# Mutating a minibinder against 2-isopropylmalate synthase

The target is 2-isopropylmalate synthase from Actinomycetes, possibly a single domain of it.

Target sequence: MSELRIRTTILQEGPAASIRLTEAQVTELGGARNAPVTVTIGDRTARLRIGQMGGDSMVGLSKAARAELGVEYGEEVEAVIALDTAERSVELPPELAAALEEDPTAKAAFDALAPSKRKEMARSIAEAKAAETRQRRLEKALDQLRQRTAG

Starting binder: SEEERRDKLLDEFYEFIDENPEEVKRLVEEDPLAKEVYDFAMEVAALAAKILFNIVYVDDKDEKKELREMIKEHRKLRKKLAKLVEKYIKRNN

Backbone model:
Amino acid sequence: MSELRIRTTILQEGPAASIRLTEAQVTELGGARNAPVTVTIGDRTARLRIGQMGGDSMVGLSKAARAELGVEYGEEVEAVIALDTAERSVELPPELAAALEEDPTAKAAFDALAPSKRKEMARSIAEAKAAETRQRRLEKALDQLRQRTAG
Amino acid sequence: SEEERRDKLLDEFYEFIDENPEEVKRLVEEDPLAKEVYDFAMEVAALAAKILFNIVYVDDKDEKKELREMIKEHRKLRKKLAKLVEKYIKRNN
Repeated sequence: MSELRIRTTILQEGPAASIRLTEAQVTELGGARNAPVTVTIGDRTARLRIGQMGGDSMVGLSKAARAELGVEYGEEVEAVIALDTAERSVELPPELAAALEEDPTAKAAFDALAPSKRKEMARSIAEAKAAETRQRRLEKALDQLRQRTAG
Repeated sequence: SEEERRDKLLDEFYEFIDENPEEVKRLVEEDPLAKEVYDFAMEVAALAAKILFNIVYVDDKDEKKELREMIKEHRKLRKKLAKLVEKYIKRNN
């Protein structure tokens, strides 16, 4: 069971924050590129996920996660990161899952799709190599789902 | 539609960049317009990457408003990029 101990600065990535990881650190941790993790700072622990931004790996921090860990942008911290093996599921691309959770109309339309159509939509987004293409496919998918509920 | 045509154009453009790194490097070195289009395309892609990251992690109401503004800005830049790509293509036809 691998733990990664690092001293790092909490970075701002728009409204979200991040703990950036080097390739060596991701390798040391041993999980998939988007693996669930626990992050411990001091005596506080949050369940988070490794994400990608332009090929760089990082652990994203929502406002709630920052509050839970007691950290802010620009703060230097000592973080212990470990794989969260309790969370294992085959599922949608994280971007799609998050977008559907926030859009009940699109979620309902997505759930009404045939299983093969759901898989194709998810696969189309997940297989996009360029971030621009992935973002475009996500927007197209959501627009299509919203249009299907008209009528 | 015009939007669908632009989206297809940009999908093909980014795929070309991804699949042909050495040819893209030579084009950028040789042609100031190719460099302009490439540099702007990378800026637009960087914003897309940041948006995708924030979609996953932002769940606060005020921060979601900021994210929506980022998405609106990306759409504007995407239109501008499509026009630059079209200009480049027409010049080389």

Every structure and change in binding described here is a computational prediction, not an experimental observation.

## The middle of binder helix 3

The first candidate, K50A with R75K, ranks far lower than the starting binder, which remains the parent sequence. In the parent, Lys50 of helix 3 lies against target Glu13 and Met53, while Arg75 of helix 4 has no lasting contact. Alanine probably cannot replace the long lysine chain, but the candidate has no reliable docked structure to confirm this.

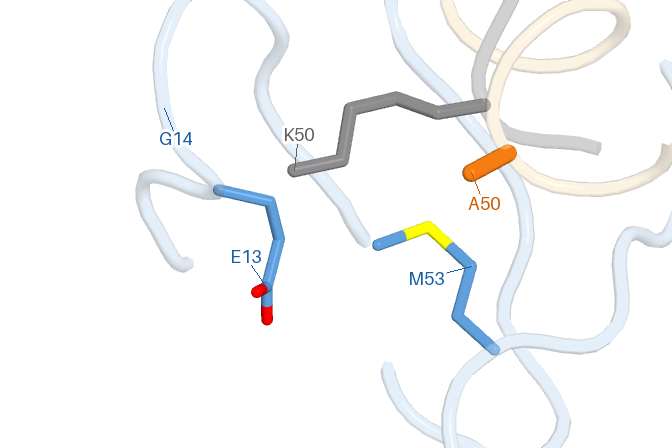
K50A near target Glu13 and Met53, with the old side chain in gray, the new one in orange and target residues in blue. Each close-up shows one of several predicted models, with close polar atoms joined by dashes; a bond that most other predictions lack is treated as absent in the text.

A45E with F53L ranks about level with the parent and is not kept. Binder Phe53 covers target Glu13, Ala16, Ser18, Met53, Met58 and Gly60. Leucine keeps much of that patch, losing Ser18 and Gly60. Binder Glu45 hydrogen-bonds to the backbone of target Ala131 and Glu132, which alanine only grazed, but brings its charge close to the Glu132 carboxylate. Gains and losses may cancel.

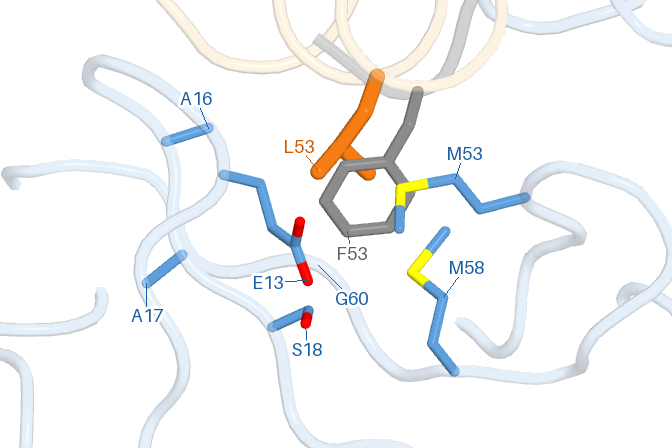
F53L beside target Glu13, Ala16, Ser18, Met53, Met58 and Gly60.

The pairing of L52K and F53N is computed to be strongly unfavorable. Binder Leu52 normally nestles among target Glu95, Ala131, Arg134 and Gln135. No dependable pose emerges, but making two adjacent hydrophobic residues polar plausibly disrupts the center of the interface.

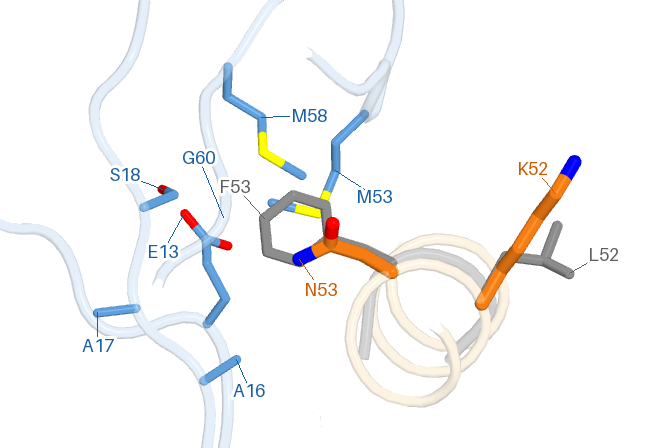
F53N and L52K, with target Glu13, Ala16, Met53 and Met58.

V44I with F53V also ranks lower, and its placement on the target is uncertain. Binder Val44 only brushes target Glu132, so the larger contact at position 53 is the likelier cause. Valine is hydrophobic, but may be too short to reach the surface that phenylalanine and leucine cover.

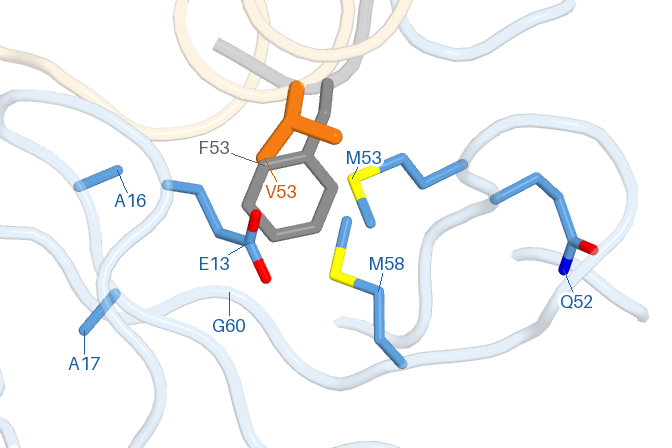
F53V near target Glu13, Ala16, Met53 and Met58.

L52F with E63Q is computed to be roughly neutral, so the parent stays. Binder Phe52 keeps target Glu95, Arg134 and Gln135 and trades Ala131 for Leu138, suggesting room for a larger hydrophobe. In helix 4, Gln63 gives up the glutamate's salt bridge to target Arg66 but hydrogen-bonds to the backbone of target Pro15.

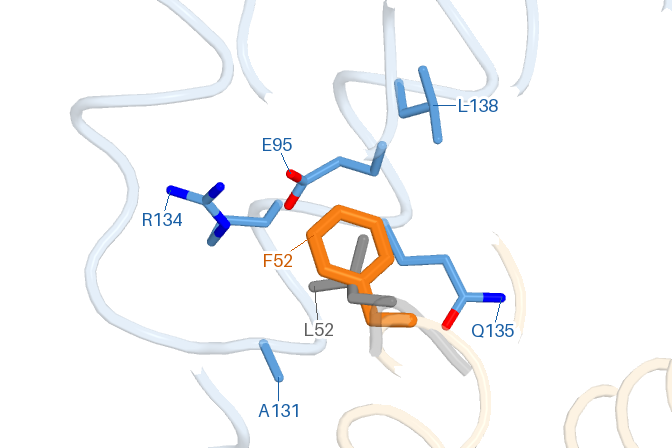
L52F among target Glu95, Ala131, Arg134, Gln135 and Leu138.

## Around target Glu132, Pro15 and Pro94

A45N with H74Q is computed to be favorable and becomes the parent sequence. Both original binder residues make only glancing contact around target Glu132. Asn45 now hydrogen-bonds to the backbone of target Ala131 and Glu132, as Glu45 did, but without a competing negative charge. Gln74, in helix 4, hydrogen-bonds to target Glu132 and Gln135. Neutral amides appear to suit this polar patch, although their separate contributions are unknown.

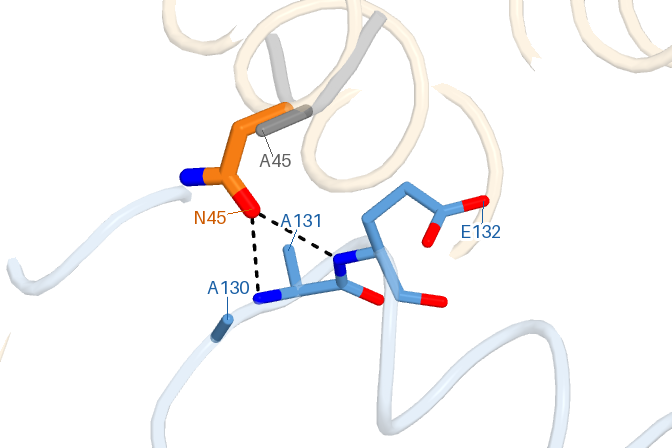
A45N beside target Ala130, Ala131 and Glu132.

Adding F16M and N54Y gives a candidate that ranks higher again, and both mutations are carried forward. Binder Asn54, in helix 3, hydrogen-bonded to the backbone of target Glu13 and Ala16 and touched Pro15. Tyrosine loses those bonds and keeps the proline contact. Aromatic rings often pack well on proline, which may repay the loss. Binder position 16, in helix 1, has no steady contact with either side chain, so the contacts do not fully explain the gain.

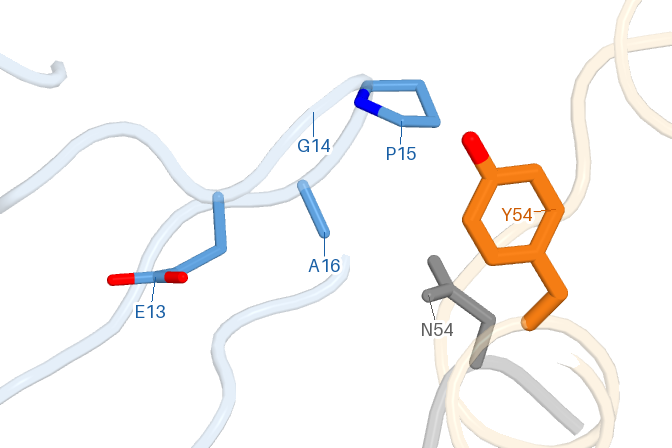
N54Y beside target Glu13, Gly14, Pro15 and Ala16.

V44Q with V56G ranks far lower. Binder position 44 remains at the fringe of target Glu132. Val56, at the end of helix 3, rested on target Pro94 and Glu95, whereas glycine merely skims Ala98. Removing that side chain probably leaves a gap and loosens the helix, and binder Leu52 and Ile55 lose contacts too.

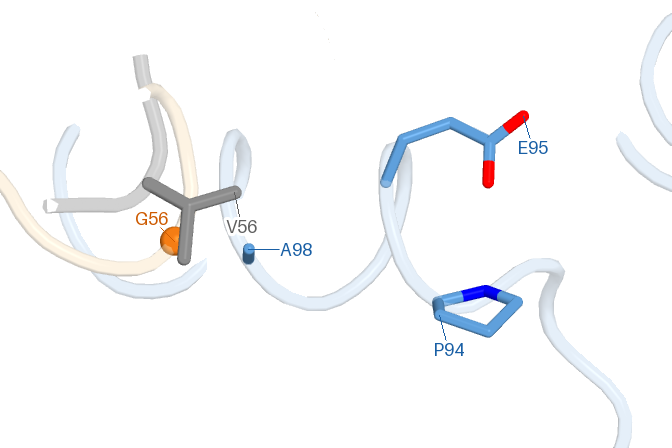
V56G near target Pro94, Glu95 and Ala98.

## Binder helix 1

The mutations L10F and D18M are computed to be favorable and enter the parent sequence. Binder Phe10 lies against target Arg136, which leucine scarcely reached. Met18 exchanges the aspartate's salt bridge with target Lys129 for packing on Lys129 and Ala130, while binder Glu19 takes over the salt bridge. The likely benefit is extra nonpolar contact with the charge pairing preserved, since arginine and lysine offer hydrocarbon stems as well as charged tips.

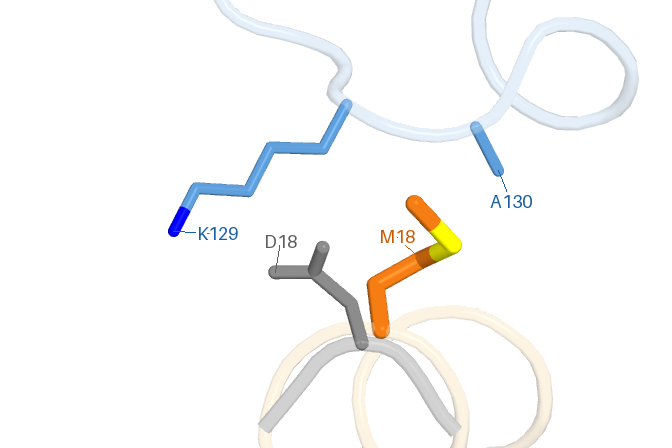
D18M beside target Lys129 and Ala130.

D11E with M18E ranks lower than this new parent. Binder Asp11 forms salt bridges with target Arg136 and Arg137; the longer glutamate keeps the latter and touches Thr133. Binder Glu18 still lies on target Lys129 and Ala130, even adding a hydrogen bond to the Ala130 backbone. However, the salt bridges from binder Glu19 to target Lys129 and binder Asp7 to target Lys140 disappear. The placement of the acids seems to matter more than the total charge.

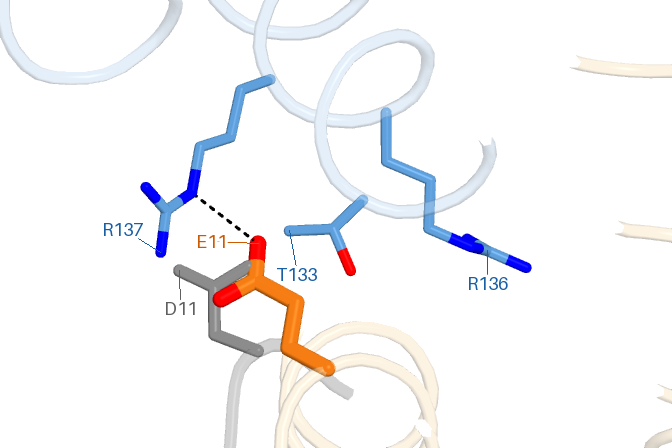
D11E near target Thr133, Arg136 and Arg137.

## Leu52 and the end of binder helix 3

A candidate carrying A49G and L52S ranks far lower. Binder Ser52 hydrogen-bonds to target Gln135 but abandons leucine's packing on Glu95, Ala131 and Arg134, apparently a poor exchange. Binder position 49 makes only faint contact before and after, though glycine may destabilize the helix.

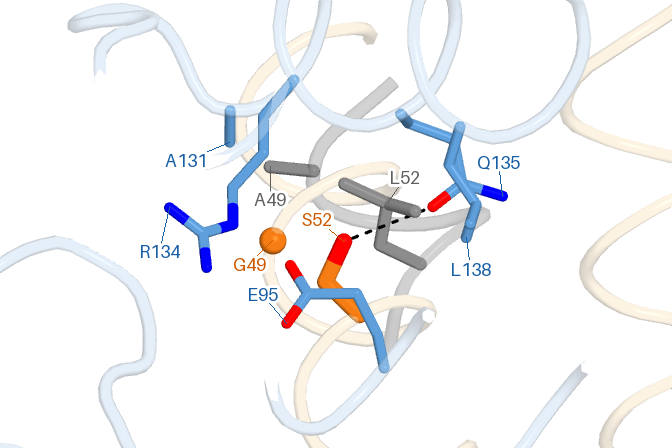
L52S and A49G, with target Glu95, Ala131, Arg134, Gln135 and Leu138.

L52P with V58A is likewise computed to be strongly unfavorable. Of leucine's partners, binder Pro52 retains only target Glu95, and a proline lacks the backbone NH needed to continue a helix. In the following binder loop, Ala58 hardly reaches target Pro15, on which valine packed. Either loss could contribute.

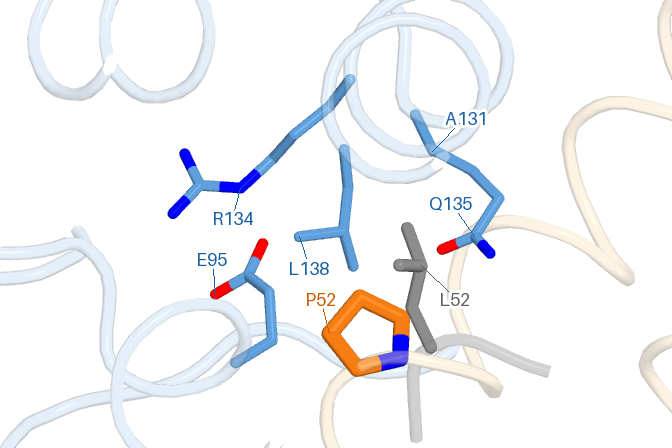
L52P among target Glu95, Ala131, Arg134, Gln135 and Leu138.

With Y14I and V56K, the candidate ranks far lower and yields no trustworthy complex. In the parent, Tyr14 of helix 1 covers target Ala130 and Glu132. Binder Val56 packs on target Pro94 and Glu95 while its backbone hydrogen-bonds to that of target Lys63. Isoleucine may lack the ring's reach, and a long, charged lysine may fit valine's site poorly despite the nearby glutamate.

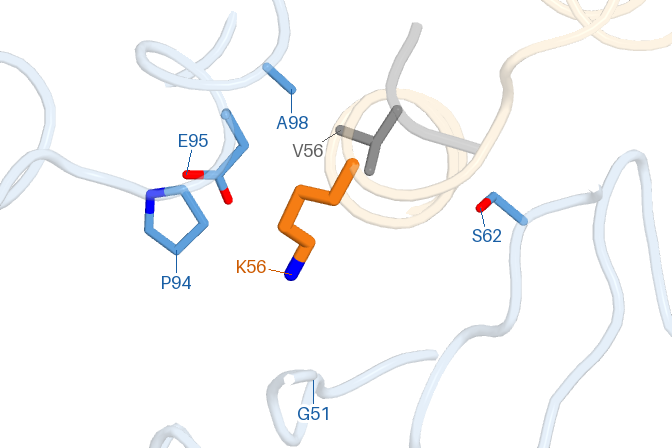
V56K near target Ser62, Pro94, Glu95 and Ala98.

## The polar flanks

M18D with N45A, restoring two starting residues, is computed to be unfavorable. Binder Ala45 cannot hydrogen-bond through its side chain to the backbone of target Ala131 and Glu132. Binder Asp18 loses methionine's packing and only grazes target Lys129, and the Glu19 salt bridge to that lysine goes too. This supports Met18 and Asn45 as a pair without separating them.

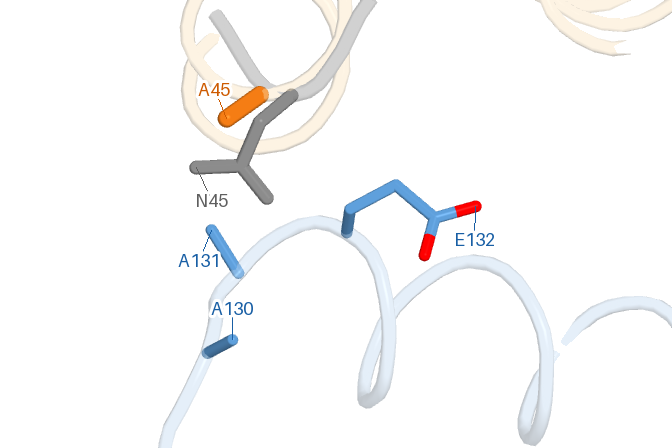
N45A beside target Ala130, Ala131 and Glu132.

Y54N with Q74D ranks far lower. Binder Asn54 recovers its hydrogen bonds to the backbone of target Glu13 and Ala16 and still touches Pro15. Binder Asp74 keeps a hydrogen bond to target Gln135 but sits close to the like-charged Glu139. Repulsion there, loss of the tyrosine ring, or both could outweigh the recovered bonds.

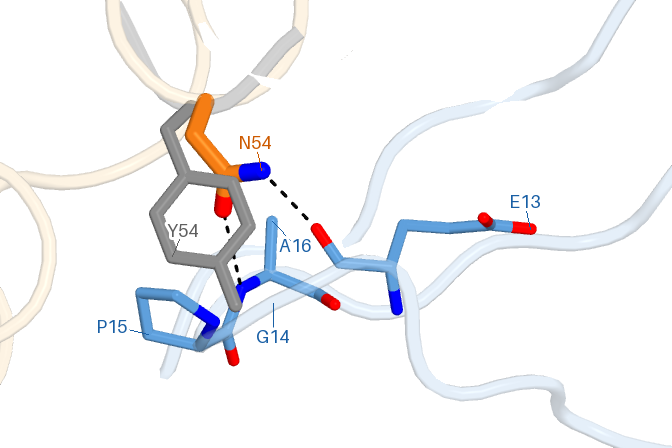
Y54N near target Glu13, Pro15 and Ala16, with the old binder laid onto the new pose.

## The packing face of binder helix 3

The combination of F53S and V56N is computed to be strongly unfavorable. In the parent, binder Phe53 now packs on target Pro15, Ala16 and Met53; serine only brushes Gln52 and Met53. Binder Asn56 makes slight contact around target Pro94 and Glu95, and the backbone bond to target Lys63 is gone. Small polar residues seem unable to replace the nonpolar packing.

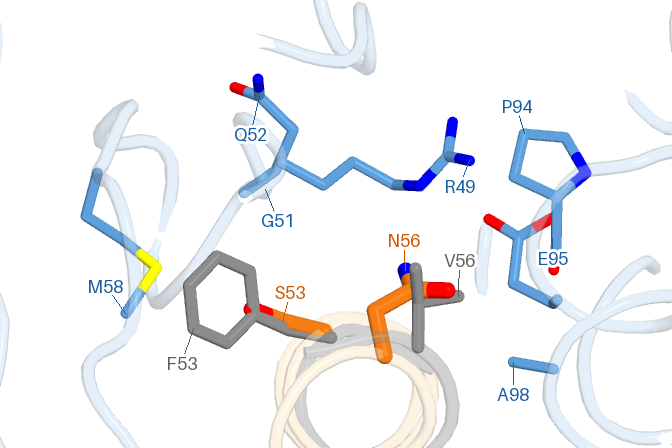
V56N and F53S, with target Gln52, Pro94, Glu95 and Ala98 and the old binder laid onto the new pose.

A48T with F53Y ranks far lower, with no convincing binding pose. Binder Ala48 fits against target Ala131, Glu132 and Gln135, where a branched threonine may be crowded. Tyrosine at binder position 53 could push a hydroxyl into a mostly nonpolar contact. Both explanations remain conjecture.

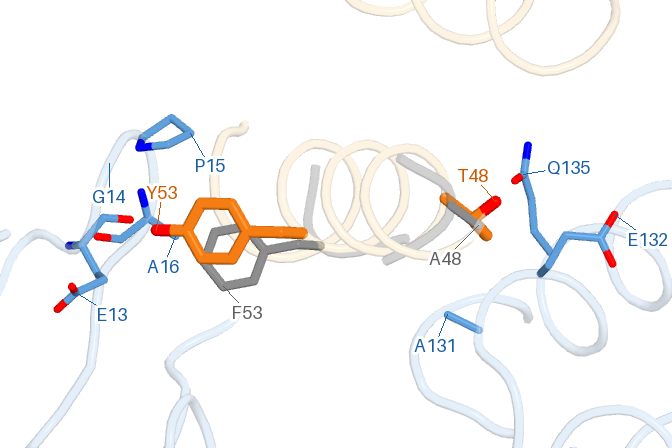
F53Y and A48T laid onto the earlier design's pose, with target Pro15, Ala16, Ala131, Glu132 and Gln135.

L52I with K64N ranks lower, leaving the parent unchanged. Binder Ile52 touches the same target residues as leucine, while Asn64 in helix 4 loses the lysine's salt bridge to target Glu102. That bridge is the clearest direct loss, but isoleucine's different branching may also matter, as binder Ile55 and Tyr57 shed contacts nearby.

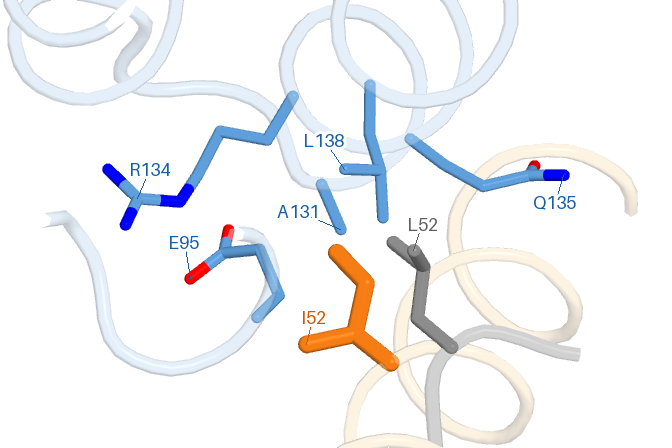
L52I among target Glu95, Ala131, Arg134, Gln135 and Leu138.

## What the target wants

The best design carries L10F, F16M, D18M, A45N, N54Y and H74Q. It ranks far higher than the starting binder, and its interface is predicted with confidence.

Final binder: SEEERRDKLFDEFYEMIMENPEEVKRLVEEDPLAKEVYDFAMEVNALAAKILFYIVYVDDKDEKKELREMIKEQRKLRKKLAKLVEKYIKRNN

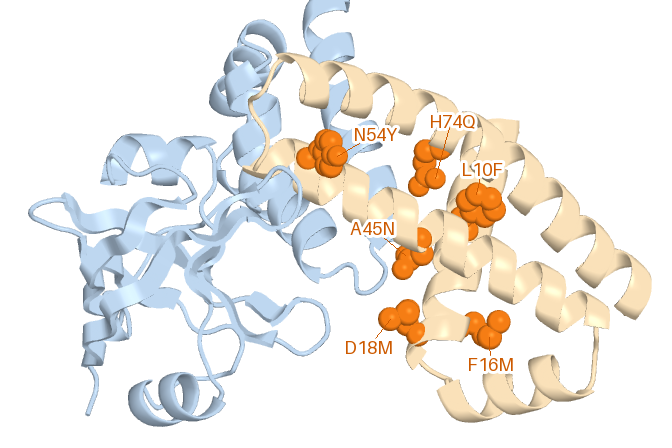
The final complex, with the target in pale blue, the binder in pale orange and side chains that differ from the start as orange spheres.

The predictions favor a hydrophobic center on binder helix 3: Leu52 against target Glu95, Ala131, Arg134 and Gln135, Phe53 against target Pro15, Ala16 and Met53, and Val56 against target Pro94 and Glu95. Phenylalanine at 52 and leucine at 53 appear tolerated. Binder Tyr54 and Val58 cover target Pro15, and a small Ala48 fits beside target Ala131.

Around that center, they favor neutral amides at binder positions 45 and 74, hydrogen-bonding to the target's Ala131–Gln135 stretch. On helix 1, they favor bulky Phe10, Tyr14 and Met18 for packing, with Asp7, Asp11 and Glu19 facing target Lys140, Arg136, Arg137 and Lys129. Binder Lys64 pairs with target Glu102.

The predictions disfavor small, polar or helix-breaking replacements at binder positions 52, 53 and 56. They also counsel caution with tyrosine at 53, with acids at 18 and 74, and with trading packed surface for a hydrogen bond. Because every candidate pairs two mutations, these preferences are inferences, firmest where several candidates agree.